Q: The target is a TlpA family protein disulfide reductase from Shewanella, with this sequence: MLSKWPNGLKKIKPNASFVAISAATEIAFFMRNDLMILTGYLSADTLKTLADFNPFYKEYQVDKSTLLPLLEDPSSLEIVVIVGTWCPDCHREIAHFIKIIEALAHPAIEVVYLGVDRDKQDPENLSRDYDFERIPTFIIKQGNIELGRIIESPTLSLEKDLVKILPT

The starting design is a 79-residue minibinder: SMALENGLYSLLDFFEEELEKYDFENMSEEEGKRILLRIVREMREMIEEVREFFSERDVRILFRFVDRVERLVRKFFPQ

A model of the two together, with the target as the first chain:
Amino acid sequence: MLSKWPNGLKKIKPNASFVAISAATEIAFFMRNDLMILTGYLSADTLKTLADFNPFYKEYQVDKSTLLPLLEDPSSLEIVVIVGTWCPDCHREIAHFIKIIEALAHPAIEVVYLGVDRDKQDPENLSRDYDFERIPTFIIKQGNIELGRIIESPTLSLEKDLVKILPT
Amino acid sequence: SMALENGLYSLLDFFEEELEKYDFENMSEEEGKRILLRIVREMREMIEEVREFFSERDVRILFRFVDRVERLVRKFFPQ
């Protein structure tokens, strides 16, 4: 008795999919929010030219006199810098650090910048080996020996903290 | 060389412009997947056309960004 439909059967869109619109929407949202989350190996030139870093780089005045012990030390150093390009503390401290390294111009100091995401991870697990909790983290090494760290911000200044970590 | 940030925004602008061409609400899952993966392929082609203007490290970052986009596409369409 009630099997008749008004105006025939209800029209159903064949193959219509909520998944396609959800994917397009979610991916656009991801791209807009995460495009400036750079992970893995980064260069100083890339970092210092980013819009969030560049003003801090330009304004910083390097304390060259404090750096003198580093300039006079012929020892090789490696500094591993864990950076989040999304992190305000990194914008300031990494930009300052880059300018300090440029002012040093020390041929025996090698710097490696490792970008991490908001979970403090990178897709190639490069940063996992360094056992850090906060960013930025500056890890000063000589060979396979860690000499010290600067975590989040310096105690006195980047220049003074770096010099305090100096090898013997 | 060109600023990496400009390259990333160009990829975003391209993706958004391509999405505006299609009515995803009224297409099948299979058609949606095909379109999104084509857009990803075209983003890679864009990078190849301009790679000489970037450092090798920055080119790697551009491709990694597109790889993250592709992983999201495939996450929504696992079959």
């Amino acid at each position: 008795m009630l099997s008749k439909w008004p105006n025939g059967l209800k029209k159903i869109k064949p193959n219509a999919s909520f998944v396609a619109i959800s994917a397009a929407t979610e991916i656009a949202f991801f791209m807009r929010n995460d495009l400036m989350i750079l992970t893995g190996y980064l260069s100083a030139d890339t970092l210092k030219t980013l819009a969030d870093f560049n003003p801090f780089y330009k304004e910083y005045q390097v304390d060259k006199s404090t750096l003198l012990p580093l300039l006079e030390d012929p020892s090789s150093l490696e500094i591993v810098v864990i950076v989040g390009t999304w992190c305000p503390d990194c914008h300031r401290e990494i930009a300052h650090f880059i300018k300090i390294i440029e002012a040093l111009a020390h041929p025996a100091i090698e710097v490696v910048y490792l970008g991490v995401d908001r979970d403090k991870q990178d897709p190639e697990n490069l940063s996992r080996d360094y056992d850090f909790e906060r960013i930025p983290t500056f890890i000063i090494k000589q060979g396979n020996i860690e000499l010290g760290r600067i975590i989040e911000s310096p105690t006195l200044s980047l220049e003074k903290d770096l010099v305090k970590i100096l090898p013997t | 060389s060109m600023a990496l940030e400009n390259g990333l925004y160009s990829l975003l602008d391209f993706f958004e412009e391509e999405l505006e061409k299609y009515d995803f609400e009224n297409m099948s899952e299979e058609e949606g997947k095909r379109i999104l993966l084509r857009i990803v392929r075209e983003m890679r082609e864009m990078i190849e056309e301009v790679r000489e203007f970037f450092s090798e490290r920055d080119v790697r970052i551009l491709f990694r960004f597109v790889d993250r986009v592709e992983r999201l596409v495939r996450k929504f369409f696992p079959q």

How does it sit on the target?

A: The structures and binding changes all come from computational modelling of the interface, and none is measured. The binder leans mainly on its first and third helices. From the first, L8, L12 and F15 cover a hydrophobic stretch including target I27, M31 and L35, while E16 forms a salt bridge with target R32. The third runs from R57, against target Y41, L42 and S43, to F76, against target S22, A23 and E26. In a connecting loop, binder M27 shares a backbone hydrogen bond with target S17. This design is the first baseline, the best so far against which a variant is judged.

Q: What happens with E to K at position 5 and F to Y at position 76?

A: Predicted affinity decreases. Binder E5, in the first helix, touches target M36 and hydrogen bonds to the backbone of target A51, whereas K5 finds no lasting partner. Y76 keeps target A23 and E26 but trades S22 for I27. Binder D58 and R64 also lose hydrogen bonds. Either swap could contribute, and neither is kept.

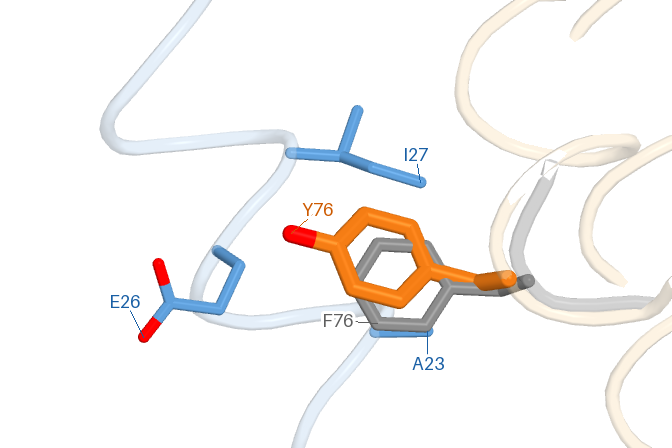
F to Y at position 76 near target A23, E26 and I27, with the old binder laid onto the new pose, the old side chain gray, the new one orange and target residues blue. Dashes in these pictures mark polar contacts in a single prediction; only those that persist from model to model count as bonds in the text.

Q: And F to Y at position 76 alone?

A: There is a large decrease in predicted affinity. With phenylalanine the ring rests on target S22, A23 and E26, but with tyrosine the binder cannot be placed reliably. The only chemical addition is a hydroxyl, which may be hard to accommodate here.

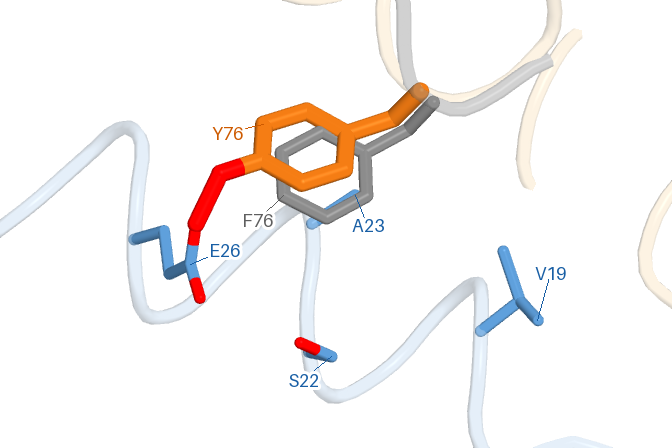
F to Y at position 76, with target V19, S22, A23 and E26.

Q: What about R to V at position 57 with V to A at position 73, both in the third helix?

A: Predicted affinity falls steeply. In the baseline, R57 lies along target Y41, L42 and S43, and V73 touches target I27; the variant has no dependable bound arrangement. Both swaps shorten a side chain, so lost packing is plausible, though their effects cannot be separated.

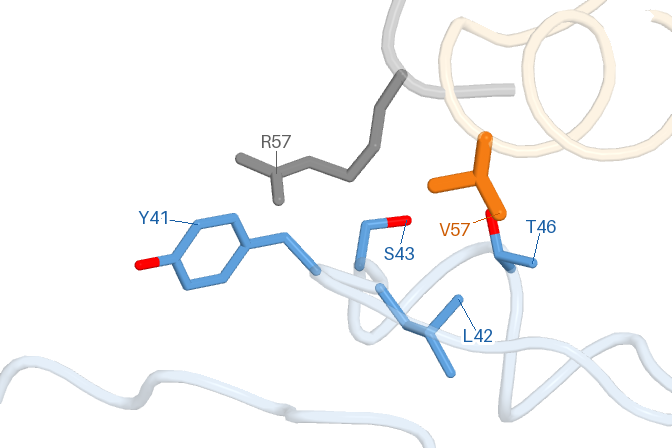
R to V at position 57 near target Y41, L42, S43 and T46, with the variant laid onto the earlier design's pose.

Q: How do E to D at position 16 and F to W at position 76 fare?

A: Predicted affinity increases, and this variant becomes the baseline. D16 preserves the salt bridge to target R32. W76 retains the packing on target S22, A23 and E26 and adds a hydrogen bond to E26, presumably through the ring NH that phenylalanine lacks. Binder F65 and V69 also reach target F30, while binder R68 loses its salt bridge to target D34. The gain belongs to the pair of swaps.

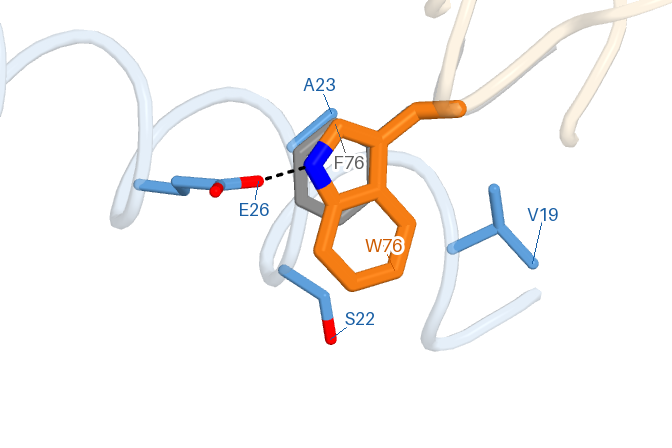
F to W at position 76, beside target V19, S22, A23 and E26.

Q: What follows from L to I at position 8 and W to Y at position 76?

A: Predicted affinity drops sharply, and no trustworthy complex emerges. Baseline L8, in the first helix, rests on target L35 and M36, and isoleucine, branching nearer the backbone, may fit there less well. Tyrosine at 76 is already unfavorable in the starting design, so it could account for the drop without any harm from I8.

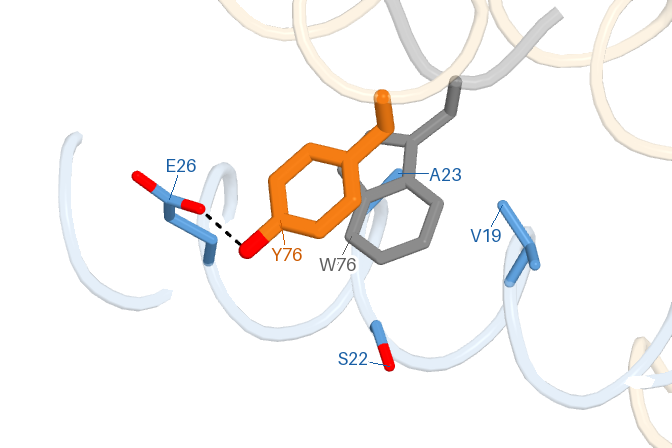
W to Y at position 76, with target V19, S22, A23 and E26.

Q: What does R to L at position 57 do?

A: It increases predicted affinity and joins the baseline. Leucine packs against the same target Y41, L42 and S43, although arginine's hydrogen bond to the backbone of L42 is gone. This patch seems to reward nonpolar packing more than charge, and leucine also suits a helix. Farther along, binder W76 gains contact with target V19.

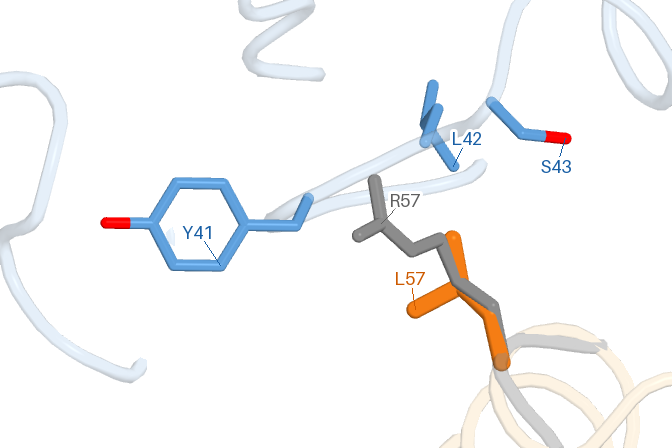
R to L at position 57, against target Y41, L42 and S43.

Q: Suppose the first helix gets its original acid back, with D to E at position 16?

A: Predicted affinity decreases greatly. Either acid forms the salt bridge with target R32, so that contact does not explain it. Elsewhere, binder K75 loses a salt bridge to target E26 and W76 leaves target V19, while other packing appears. The longer side chain may shift how the binder sits. D16 stays.

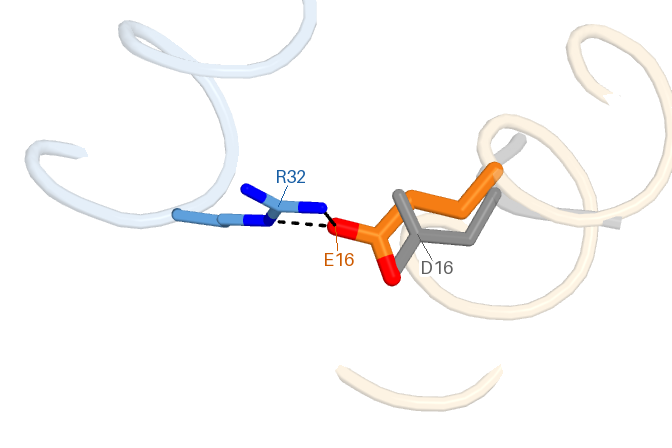
D to E at position 16, opposite target R32.

Q: And L to I at position 72, in the third helix?

A: Predicted affinity is essentially unchanged, so the baseline keeps leucine. Both side chains cover target I27 and F30, and isoleucine also reaches E26. Binder M43 picks up target M31 and binder V69 picks up target I27, but W76 loses its packing against target E26. These changes may roughly cancel.

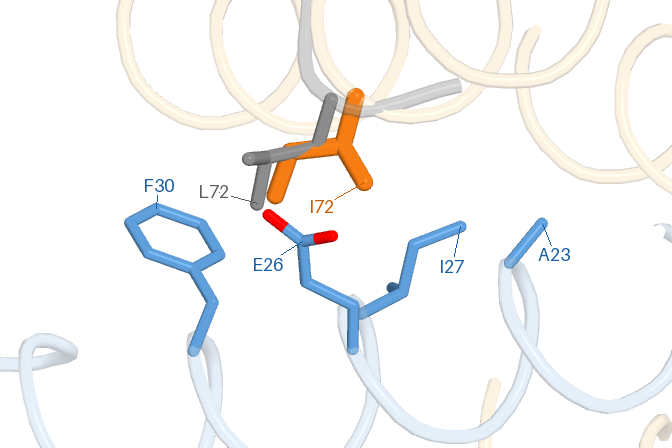
L to I at position 72, among target A23, E26, I27 and F30.

Q: What comes of V to I at position 69 plus W to S at position 76?

A: The pair lowers predicted affinity substantially. I69 adds target I27 to the F30 and M31 that valine already touches. Serine, however, reaches only target A23, giving up the rest of tryptophan's packing and its hydrogen bond. Binder M27 also loses its backbone bond to target S17. Removing the large ring is the likelier cause, though it is not isolated.

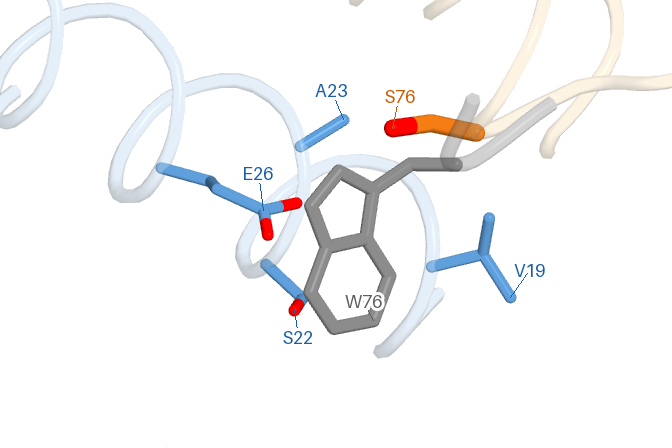
W to S at position 76, with target V19, S22, A23 and E26.

Q: How about R to S at position 68?

A: A large loss of predicted affinity follows, and the binder's placement becomes uncertain. From the third helix, R68 lies against target F30 and hydrogen bonds to the backbone of target I37. Serine is probably too short to do either.

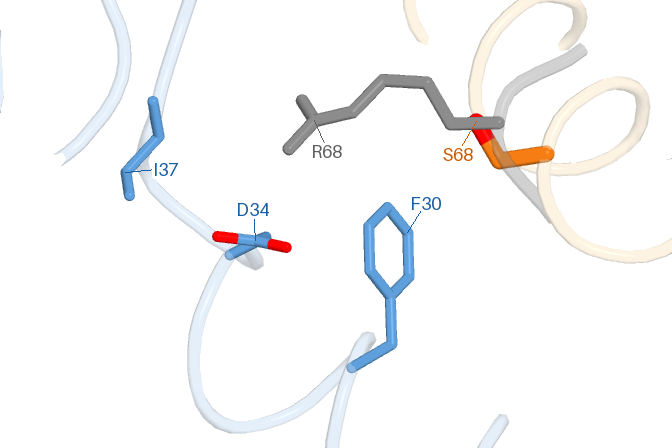
R to S at position 68, near target F30, D34 and I37.

Q: What is the effect of I to L at position 61 with W to N at position 76?

A: Predicted affinity decreases markedly. Position 61, in the third helix, touches target L42 either way. N76 still hydrogen bonds to target E26, but its packing shrinks to target A23. That suggests the hydrogen bond cannot stand in for the ring's broad surface, although L61 may share responsibility.

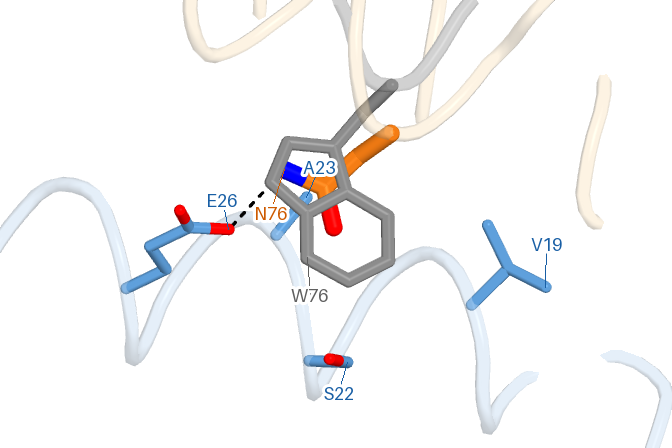
W to N at position 76, beside target V19, S22, A23 and E26.

Q: And L to R at position 57 with W to L at position 76?

A: This variant has far lower predicted affinity. Arginine now touches only target S43, letting go of Y41 and L42. L76 meets target A23, E26 and I27, but loses V19, S22 and the hydrogen bond. The backbone bond between binder M27 and target S17 goes too. Since the first swap undoes an earlier gain, both ends of the third helix may be paying a price.

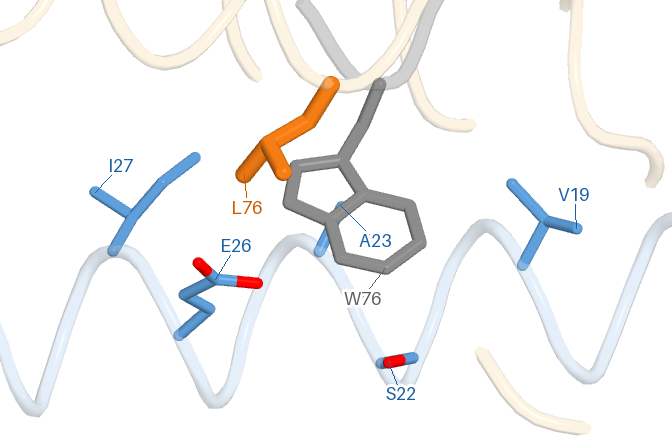
W to L at position 76, with target V19, S22, A23, E26 and I27.

Q: In the first helix, what about L to I at position 4 and L to F at position 12?

A: Predicted affinity declines a long way. I4 keeps target T46 but loses L38, while F12 adds target R32 to M31 and L35. Some contacts form elsewhere, but binder F15 comes off target A28 and binder M27 off target A20. The bulkier ring may displace its neighbors, though the contacts do not single out either swap.

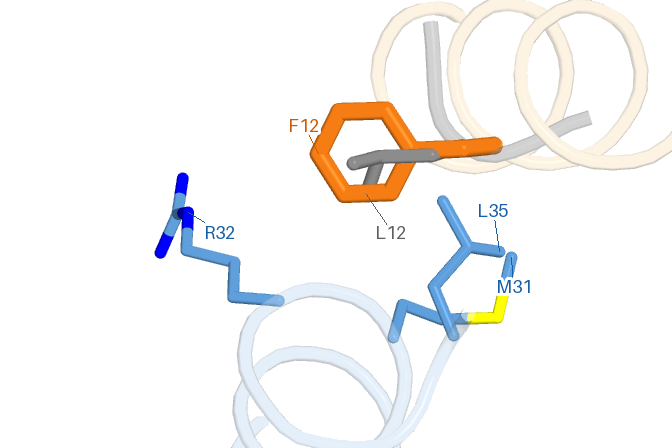
L to F at position 12, against target M31, R32 and L35.

Q: What happens with L to M at position 72 and F to E at position 77?

A: Predicted affinity plunges, leaving no convincing bound structure. Baseline L72 covers target I27 and F30, and F77, just past the third helix, covers target V19 and A23. A charged glutamate probably suits that nonpolar patch poorly, and the more flexible methionine may add a cost.

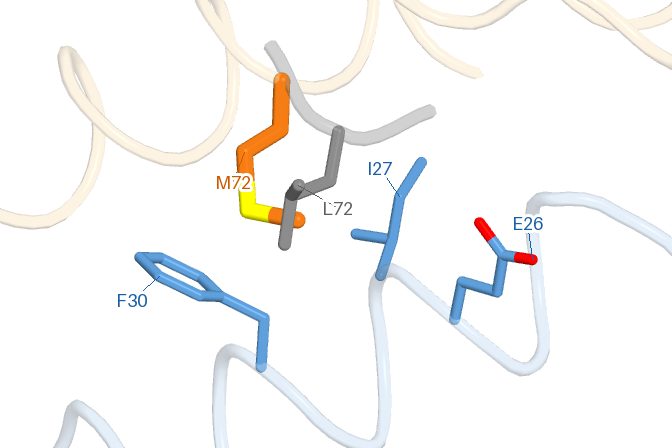
L to M at position 72, near target E26, I27 and F30.

Q: How does F to I at position 15 turn out?

A: It decreases predicted affinity severely. F15 reaches from the first helix across target I27, A28 and M31, and with isoleucine the model cannot settle on a placement. A smaller, branched side chain apparently cannot replace the ring, even though it is hydrophobic.

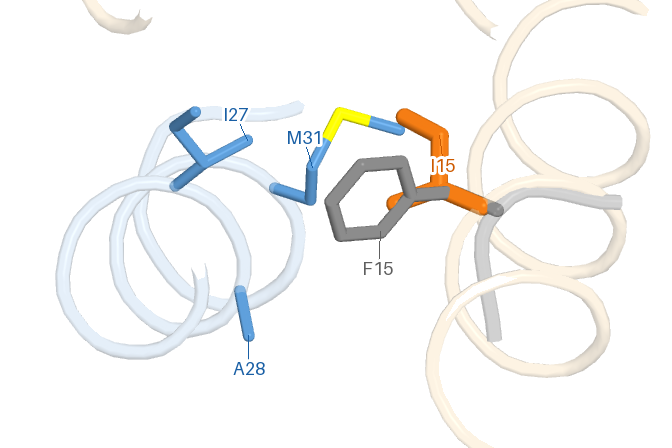
F to I at position 15 near target I27, A28 and M31, with the variant laid onto the earlier design's pose.

Q: What about F to A at position 65 together with L to I at position 72?

A: Predicted affinity increases, and both swaps enter the baseline. F65, in the third helix, presses on target F30, M31 and L35, whereas alanine only grazes F30 and L35. I72 again adds target E26, and binder M43 again reaches target M31. Because I72 alone is neutral, the gain points to A65, at least alongside I72. Less bulk may let the helices settle more comfortably, but the contacts do not establish this.

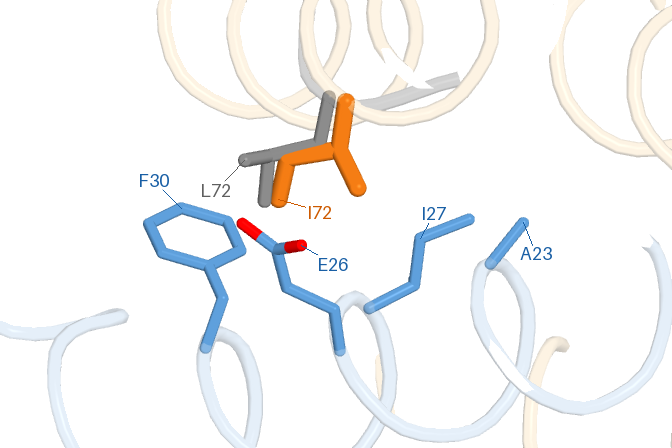
L to I at position 72, with target A23, E26, I27 and F30.

Q: Which design is best overall?

A: That last variant, whose predicted affinity is far above the starting design's and whose interface is modelled with confidence. It carries D16, L57, A65, I72 and W76.

Its sequence is: SMALENGLYSLLDFFDEELEKYDFENMSEEEGKRILLRIVREMREMIEEVREFFSELDVRILFRAVDRVERIVRKWFPQ

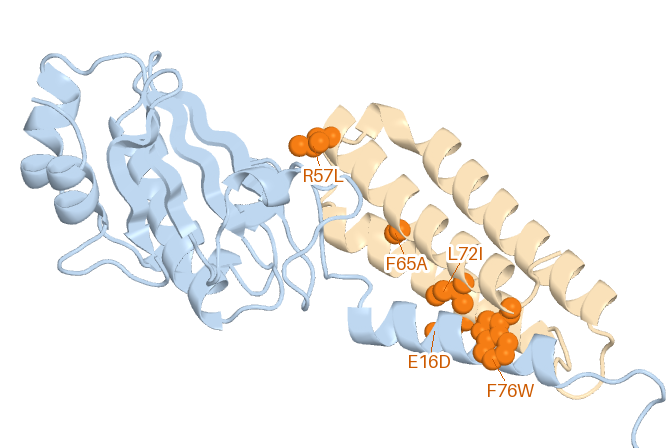
The whole final complex, with the target pale blue, the binder pale orange and side chains that differ from the start as orange spheres.

Q: So what does this target want from a binder?

A: The predictions favor hydrophobic coverage of the target from V19 to L35, with polar contacts alongside. On the binder, that means an aromatic F15 over target I27, A28 and M31, and tryptophan at 76, combining broad packing with a hydrogen bond to target E26. They favor leucine at 57 against target Y41, L42 and S43, the shorter acid at 16 opposite target R32, and a long arginine at 68 beside target F30. Position 72 accepts leucine or isoleucine, and with isoleucine there, alanine is preferred to phenylalanine at 65.

They disfavor tyrosine at 76, isoleucine at 15 and serine at 68. Smaller residues at 76, a charge at 77 and extra bulk at 12 also look worth avoiding, though that evidence comes only from paired swaps.